# Side-chain replacements in a nanobody designed against a Marinobacterium DUF6455 protein

A lone phenylalanine stood out among the leucines and acidic side chains of a largely helical site on the target, a DUF6455 domain-containing protein from Marinobacterium. The binder was a 123-residue nanobody (VHH). All structures and binding outcomes described here were predicted by computation, and none was measured.

Target sequence: MGIIRHIDDRLELMGLMLEATGADLARLSGQTLETEFRSAAYRCLGCRREAECERWLSQEHHEDPAPDFCPNSELMNRTRMT

Starting nanobody: QVQLVESGGGLVQAGGSLRLSCAASGRSFIAFSVGWFRQAPGKERESVAAIDSFGGITHYADSVKGRFTISRDNSKNTVYLQMNSLKPEDTAVYYCAARWFGLSTGEEYYRYWGQGTQVTVSS

Predicted complex (target, then binder):
Amino acid sequence: MGIIRHIDDRLELMGLMLEATGADLARLSGQTLETEFRSAAYRCLGCRREAECERWLSQEHHEDPAPDFCPNSELMNRTRMT
Amino acid sequence: QVQLVESGGGLVQAGGSLRLSCAASGRSFIAFSVGWFRQAPGKERESVAAIDSFGGITHYADSVKGRFTISRDNSKNTVYLQMNSLKPEDTAVYYCAARWFGLSTGEEYYRYWGQGTQVTVSS
């Protein structure tokens, strides 16, 4: 019960980070998209910086670069629409 | 961030077929799971069918299993609901909804909703 909700809550944070940074997973090309997405989800589930993530998301962002603490910052910054 | 627009509803005789489309706009559609819900007058909205991100896993309500098929075309950012062998009991407003991928299937996890399309099945 709590573990499943915890996982869903964590993945929701990943989605909110994608929105806040302006990342667009459609910019991942070809056959790597699913693999990259699943790896990103796994990195987020193993992340110990959830509190920092929530604090960052509570601030106003207008497609800002992904913060350094995020294990998916490289992916997000590579797929940003800027 | 994601906007959803349903189409394909209408009036059809019992035993007939309709195909609903849910066109999505916005970023990262492939990372969303999409569901179809329906609400008949005076009833609570209920889940009909869902398809996960990437399209590998589908779920159906028992009342539509074997008759309805959900599918997605990620190149067109579109999800379809093929409805065969329609019954008067299928009459409802059908909503397309999307959520970031996850393990829970509850309606409360669906963050984005379309405006709905009416399906009416006559006797």
């Amino acid at each position: 019960m709590g573990i499943i909700r915890h996982i869903d809550d964590r993945l929701e944070l990943m989605g909110l980070m994608l929105e806040a940074t302006g990342a667009d997973l459609a910019r991942l090309s070809g056959q790597t998209l699913e693999t990259e997405f699943r790896s990103a989800a796994y990195r987020c589930l193993g992340c110990r910086r959830e509190a920092e993530c929530e604090r960052w998301l509570s601030q106003e962002h207008h497609e800002d670069p992904a913060p350094d603490f995020c294990p998916n910052s490289e992916l997000m910054n590579r797929t940003r629409m800027t | 961030q994601v906007q959803l627009v349903e189409s394909g509803g209408g009036l059809v005789q019992a035993g007939g077929s309709l195909r609903l489309s849910c066109a999505a706009s916005g970023r990262s559609f492939i990372a969303f799971s999409v569901g179809w819900f329906r609400q008949a007058p005076g009833k609570e909205r209920e889940s009909v069918a869902a398809i996960d991100s990437f399209g590998g896993i589908t779920h159906y309500a028992d009342s539509v299993k074997g008759r309805f098929t959900i599918s997605r075309d990620n190149s067109k950012n579109t999800v379809y609901l093929q409805m065969n062998s329609l019954k008067p009991e299928d009459t409802a407003v059908y909503y397309c909804a999307a959520r970031w991928f996850g393990l829970s299937t509850g309606e409360e996890y669906y963050r984005y909703w379309g405006q709905g399309t009416q399906v009416t099945v006559s006797s």

Numbering runs sequentially along each chain and follows no antibody scheme. Target residues are labelled as such, and all others belong to the nanobody. Each round modified the current lead, initially the starting design, and was compared with it.

## Round 1: R27->N/I30->W/W100->S

The R27->N/I30->W/W100->S variant's predicted grip on the target was far looser than before, and no reliable complex emerged. In the lead, R27 of CDR1 had formed a salt bridge with target E63, I30 had touched target L33, and W100 of CDR3 had lain against target G15 and L18. Disturbing any of these could have been responsible.

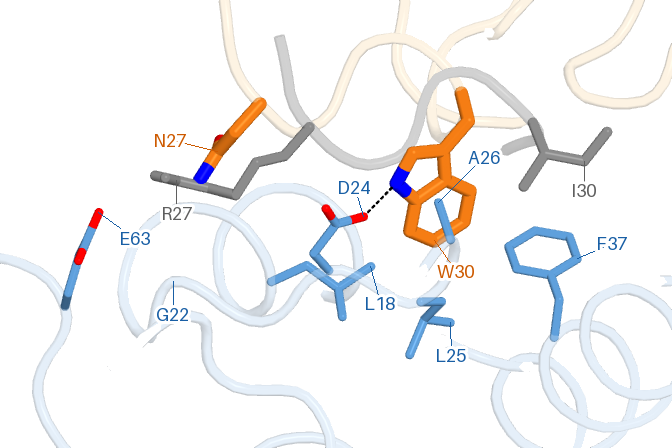
I30->W and R27->N near target D24, L25 and E63, with old side chains gray, new ones orange and target residues blue. Each close-up shows one of several predicted models, with close polar atoms joined by dashes; the text follows the consensus of the predictions, so the two can differ.

## Round 2: I57->T/F101->R/S104->E

The I57->T/F101->R/S104->E variant's computed affinity was much lower than the current lead's, and its placement was uncertain. I57 had made no lasting contact, whereas F101 had rested against target L11 and F37, and S104 had hydrogen-bonded to target D8. A glutamate beside that aspartate may have been repelled, although this replacement was not tested alone.

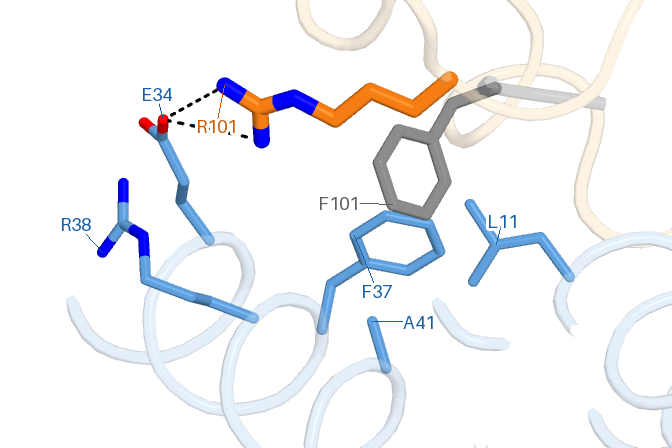
F101->R with target L11, F37 and R38.

## Round 3: F101->K

For the F101->K variant, the predicted strength of binding grew, and it became the lead. Lysine kept the contact with target F37 but left target L11, while R111 gained packing against target E12. A positive charge plausibly suited this acidic helix, though the lysine showed no salt bridge to confirm that explanation.

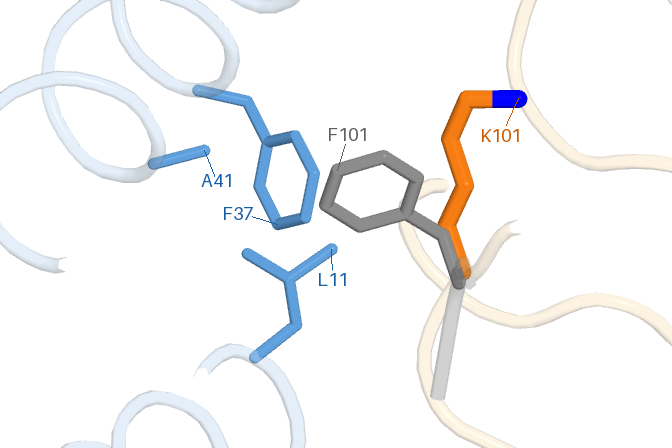
F101->K with target L11, F37 and A41.

## Round 4: F32->M

The F32->M variant's modelled grip was looser than before. The CDR1 phenylalanine had only grazed target E19, and methionine made no persistent contact. However, W100 lost its hydrogen bond and packing with target E19, and R111 its packing with target E12, suggesting that the ring had helped to position CDR3 in this lead.

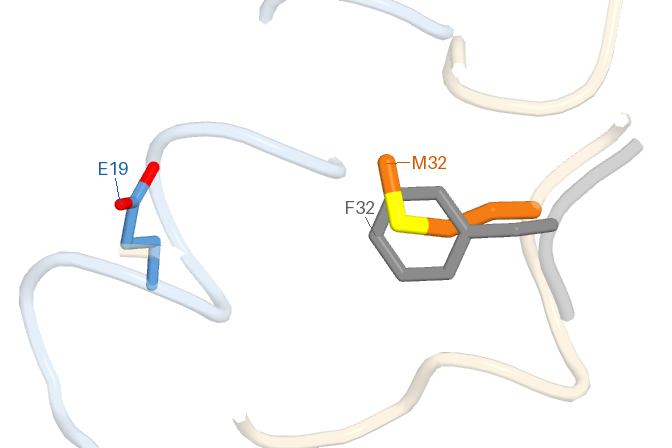
F32->M beside target E19.

## Round 5: I57->T

The I57->T variant's predicted affinity seemed about the same as that of the current lead, which was retained. Neither side chain at this CDR2 position engaged the target consistently, so the loss in round 2 probably arose from the other replacements.

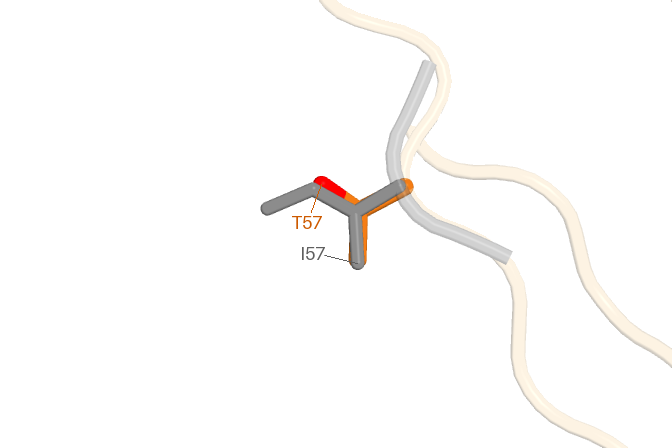
I57->T, with no target residue near enough to be drawn.

## Round 6: W100->L/S104->Y/R111->S

For W100->L/S104->Y/R111->S, the computed strength of binding shrank sharply, leaving no dependable binding geometry. These CDR3 replacements removed the indole that had covered target G15, L18 and E19, the serine hydroxyl bonded to target D8, and the arginine paired with target E12. Their separate costs could not be resolved.

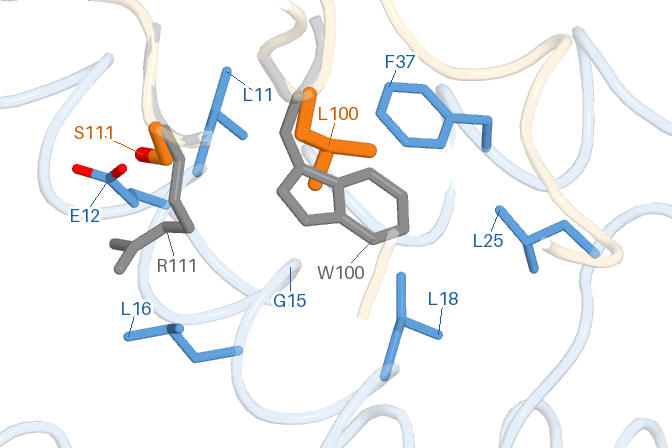
W100->L and R111->S, laid onto the earlier design's pose, with target E12, G15, L16 and L18.

## Round 7: F32->M/D52->S/R99->G

The F32->M/D52->S/R99->G variant's predicted grip was tighter than before, and all three replacements were carried forward. None of the new residues held a steady contact, and the R99 salt bridge to target D8 disappeared. K101, however, left target F37 to lie against target D8 and E12 and pair with target D9. Glycine may have let CDR3 settle with its lysine among the acids. Because F32->M alone had been unfavorable, the gain probably involved R99->G, D52->S in CDR2, or both.

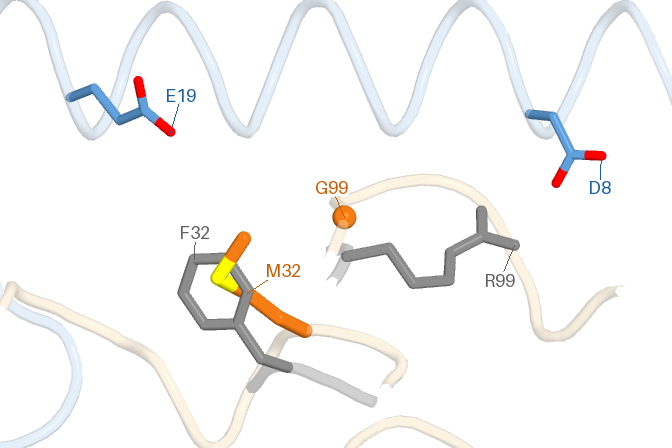
R99->G and F32->M with target D8 and E19.

## Round 8: I30->L/K101->R/G102->I

The I30->L/K101->R/G102->I variant's modelled affinity was far below the current lead's. L30 still touched target L33, R101 kept the salt bridges to target D9 and E12, and I102 retained a backbone hydrogen bond to target D8 while adding contact with target L11. Further away, R27 lost its pairing with target E63 and its packing on target D24 and M81. The largely preserved local contacts did not explain so large a decline.

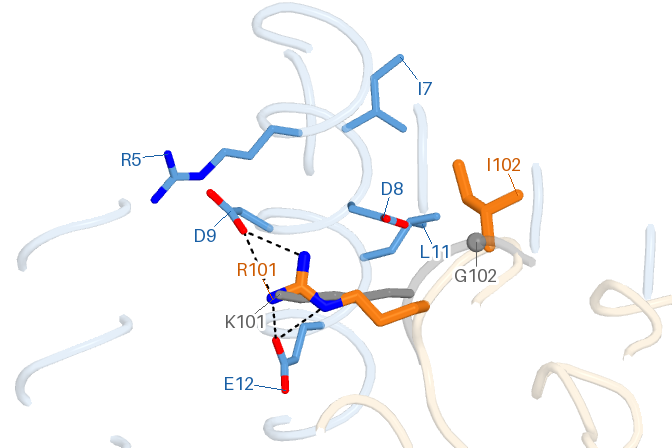
K101->R and G102->I with target D8, D9, L11 and E12.

## Round 9: R27->H/R111->M/Y112->H

For R27->H/R111->M/Y112->H, the expected strength of binding shrank. H27 lay along the target's G22–D24 loop, M111 stayed against target L16, and H112 preserved the hydrogen bond to target E19. The arginines' salt bridges to target E63 and E12 were gone, suggesting that packing could not substitute for charge pairing.

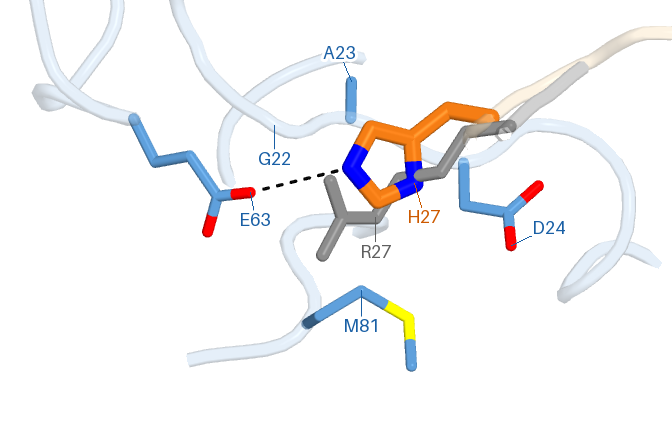
R27->H with target G22, A23, D24 and E63.

## Round 10: F54->I/G99->R/K101->S

The F54->I/G99->R/K101->S variant's computed grip was looser than before. R99 regained its salt bridge to target D8, but S101 touched only target L11, giving up the lysine's pairing with target D9 and E12. In CDR2, the smaller I54 no longer reached target L33, and W100 also withdrew from target L18 and E19. Together these losses apparently outweighed the restored bridge.

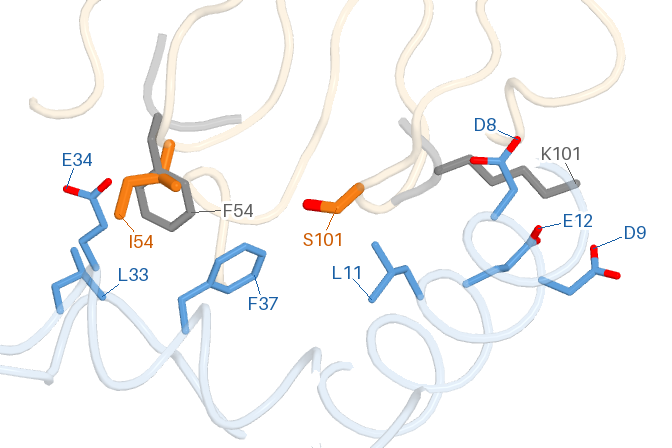
F54->I and K101->S with target D9, E12, L33 and F37.

## Round 11: R27->Y/F54->H/G102->D

Predicted affinity for R27->Y/F54->H/G102->D was much lower than for the current lead, and the variant could not be placed with confidence. Tyrosine lacked the charge that had paired with target E63, histidine was more polar than the ring that had covered target L33 and F37, and aspartate brought negative charge to a position bonded to target D8. Each was a plausible liability.

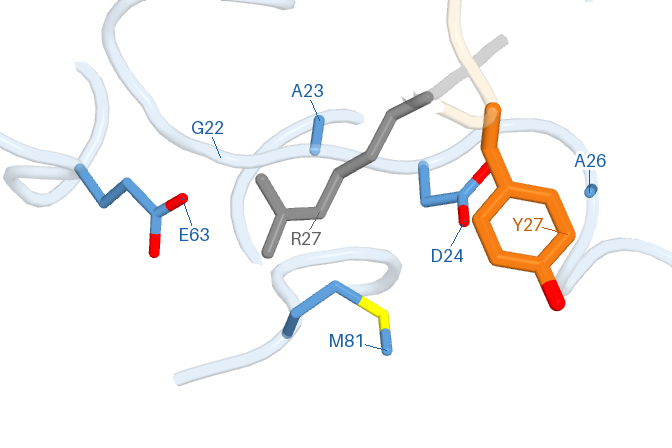
R27->Y, superimposed on the earlier design's pose, with target D24, E63 and M81.

## Round 12: G102->T/R111->I/Y112->G

For G102->T/R111->I/Y112->G, the modelled strength of binding fell steeply, with no convincing complex. The side chains that had bonded to target E12 and E19 were removed, and a branched threonine may have constrained the backbone where G102 had met target D8.

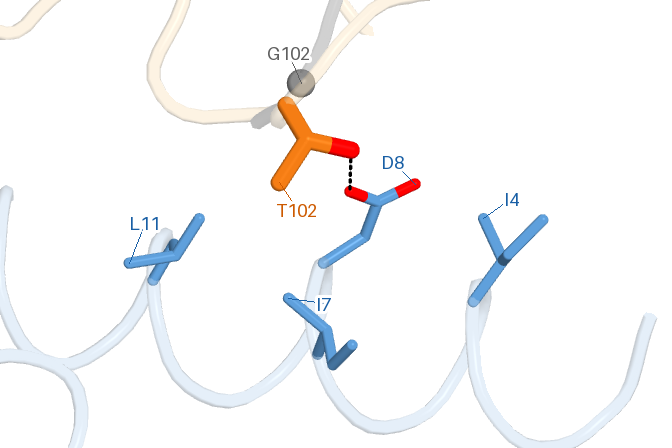
G102->T with target I7, D8 and L11.

## Round 13: S28->N/A31->V/S104->T

The S28->N/A31->V/S104->T variant's predicted grip was tighter than before, making it the new lead. N28 kept serine's hydrogen bonds to target D24 and L25 and also reached the backbone of target A23. V31 stayed against target F37, and T104 touched target I4, whereas S104 had by then lacked a stable partner. E108 paired with target R5, although K101 lost its bridge to target D9 and W100 its hydrogen bond to target E19. Slightly larger side chains may have fitted better, but none could be credited individually.

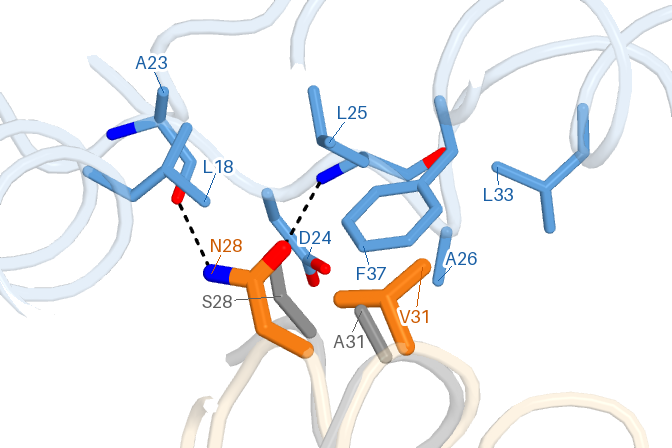
S28->N and A31->V with target A23, D24, L25 and F37.

## Round 14: F54->L/W100->L/Y109->R

The F54->L/W100->L/Y109->R variant's computed affinity was far lower than the current lead's. L54 lost target L33, and L100 lost target L11 and L18 while reaching target F37. In CDR3, R109 formed a salt bridge with target D8 but gave up tyrosine's contacts with target D9 and E12, and E108 parted from target R5. The leucines probably covered the nonpolar surface less well than the rings, though R109 may also have contributed.

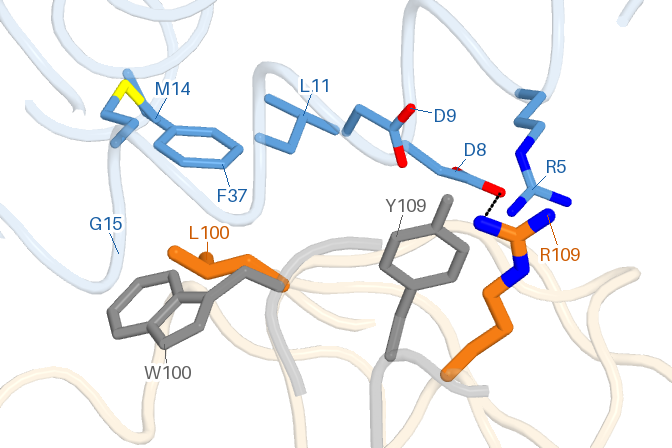
W100->L and Y109->R with target R5, D8, G15 and F37.

## Round 15: Y112->M

For the Y112->M variant, the predicted strength of binding shrank. Tyrosine had hydrogen-bonded to target E19, which methionine merely brushed. The missing hydroxyl was the simplest explanation, although contacts also shifted elsewhere in CDR3, with W100 leaving target L11 and E108 leaving target R5.

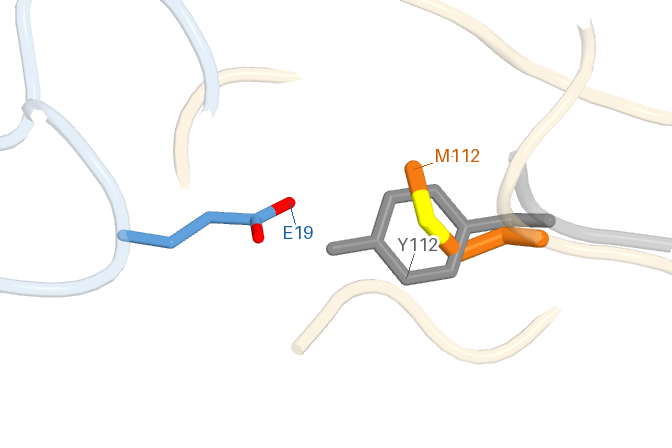
Y112->M beside target E19.

## Round 16: Y109->E

The Y109->E variant's modelled grip was tighter than before, and the replacement was kept. Tyrosine had lain across target D8, D9 and E12. Glutamate instead took over the salt bridge to target R5 from E108, while K101 gained packing on target D8 and E12. An acid seemingly suited this mostly acidic helix because it could reach the arginine.

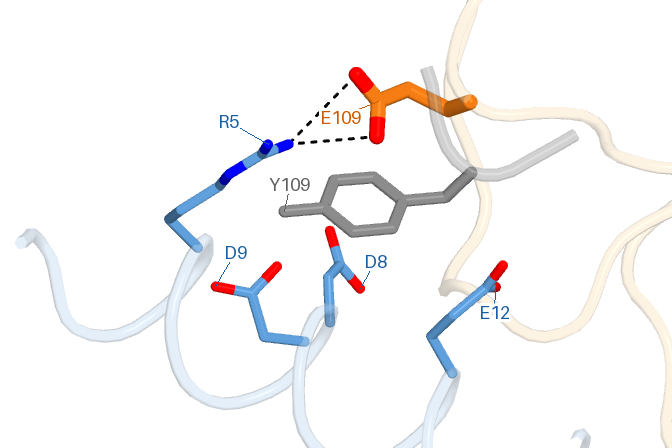
Y109->E with target R5, D8, D9 and E12.

## Round 17: E109->W

The E109->W variant's expected affinity was much lower than the current lead's. Tryptophan rested against target R5 and D8 but could not form the salt bridge, and W100 lost contact with target E12. Complementary charge thus appeared to matter more than bulk at position 109.

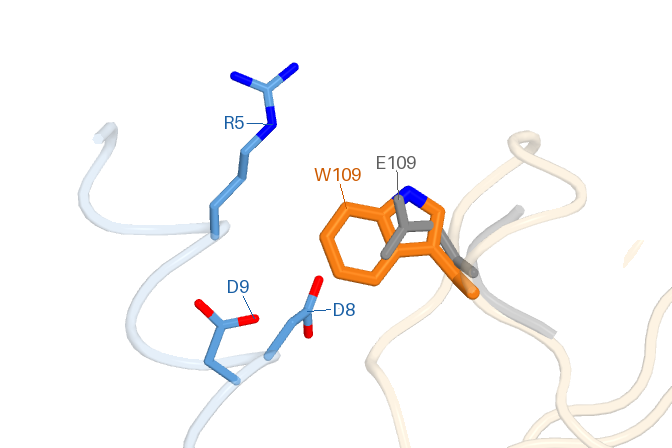
E109->W with target R5, D8 and D9.

## Round 18: R27->D

For the R27->D variant, the computed strength of binding shrank. Arginine had touched target G22, D24 and M81 and paired with target E63. The short aspartate retained only target D24, placing like charges together, so both lost attraction and new repulsion probably contributed.

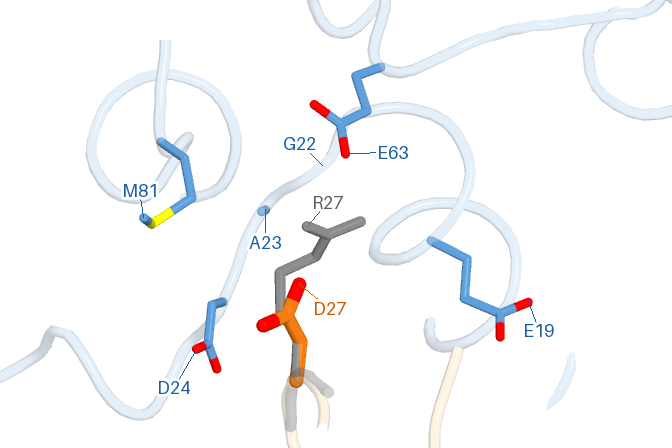
R27->D with target G22, D24, E63 and M81.

## The resulting design and the target's preferences

The best design came from round 16 and carried S28->N/A31->V/F32->M/D52->S/R99->G/F101->K/S104->T/Y109->E. It was predicted to bind far better than the starting nanobody, with a confidently modelled interface.

Final nanobody: QVQLVESGGGLVQAGGSLRLSCAASGRNFIVMSVGWFRQAPGKERESVAAISSFGGITHYADSVKGRFTISRDNSKNTVYLQMNSLKPEDTAVYYCAAGWKGLTTGEEEYRYWGQGTQVTVSS

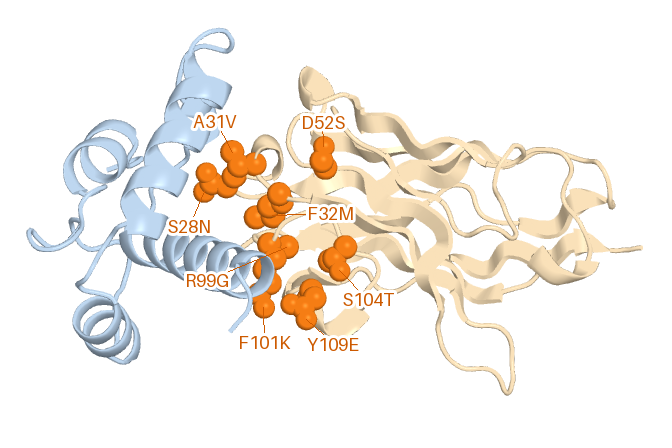
The whole final complex, with the target pale blue, the nanobody pale orange and side chains that differ from the start as orange spheres.

The predictions favored charges matched to their immediate neighbors. Single replacements supported arginine at 27 for target E63, glutamate at 109 for target R5, and lysine at 101, which ended beside target D8 and E12. They also favored a hydrogen-bond donor, tyrosine, at 112 for target E19.

Combined replacements gave less direct support to arginine at 111 for target E12, tryptophan at 100 over target G15 and L18, and phenylalanine at 54 against target L33 and F37, a nonpolar patch also met by I30 and V31. The preferred design further used asparagine at 28 to bond to the target's loop backbone, and glycine at 102 beside target D8.

The models disfavored an acid at 27, a bulky aromatic at 109, and combinations that shrank the rings at 54 or 100, neutralized 111 or added a side chain at 102. New packing generally did not rescue predicted binding when the salt bridge at 27, 109 or 111 was lost.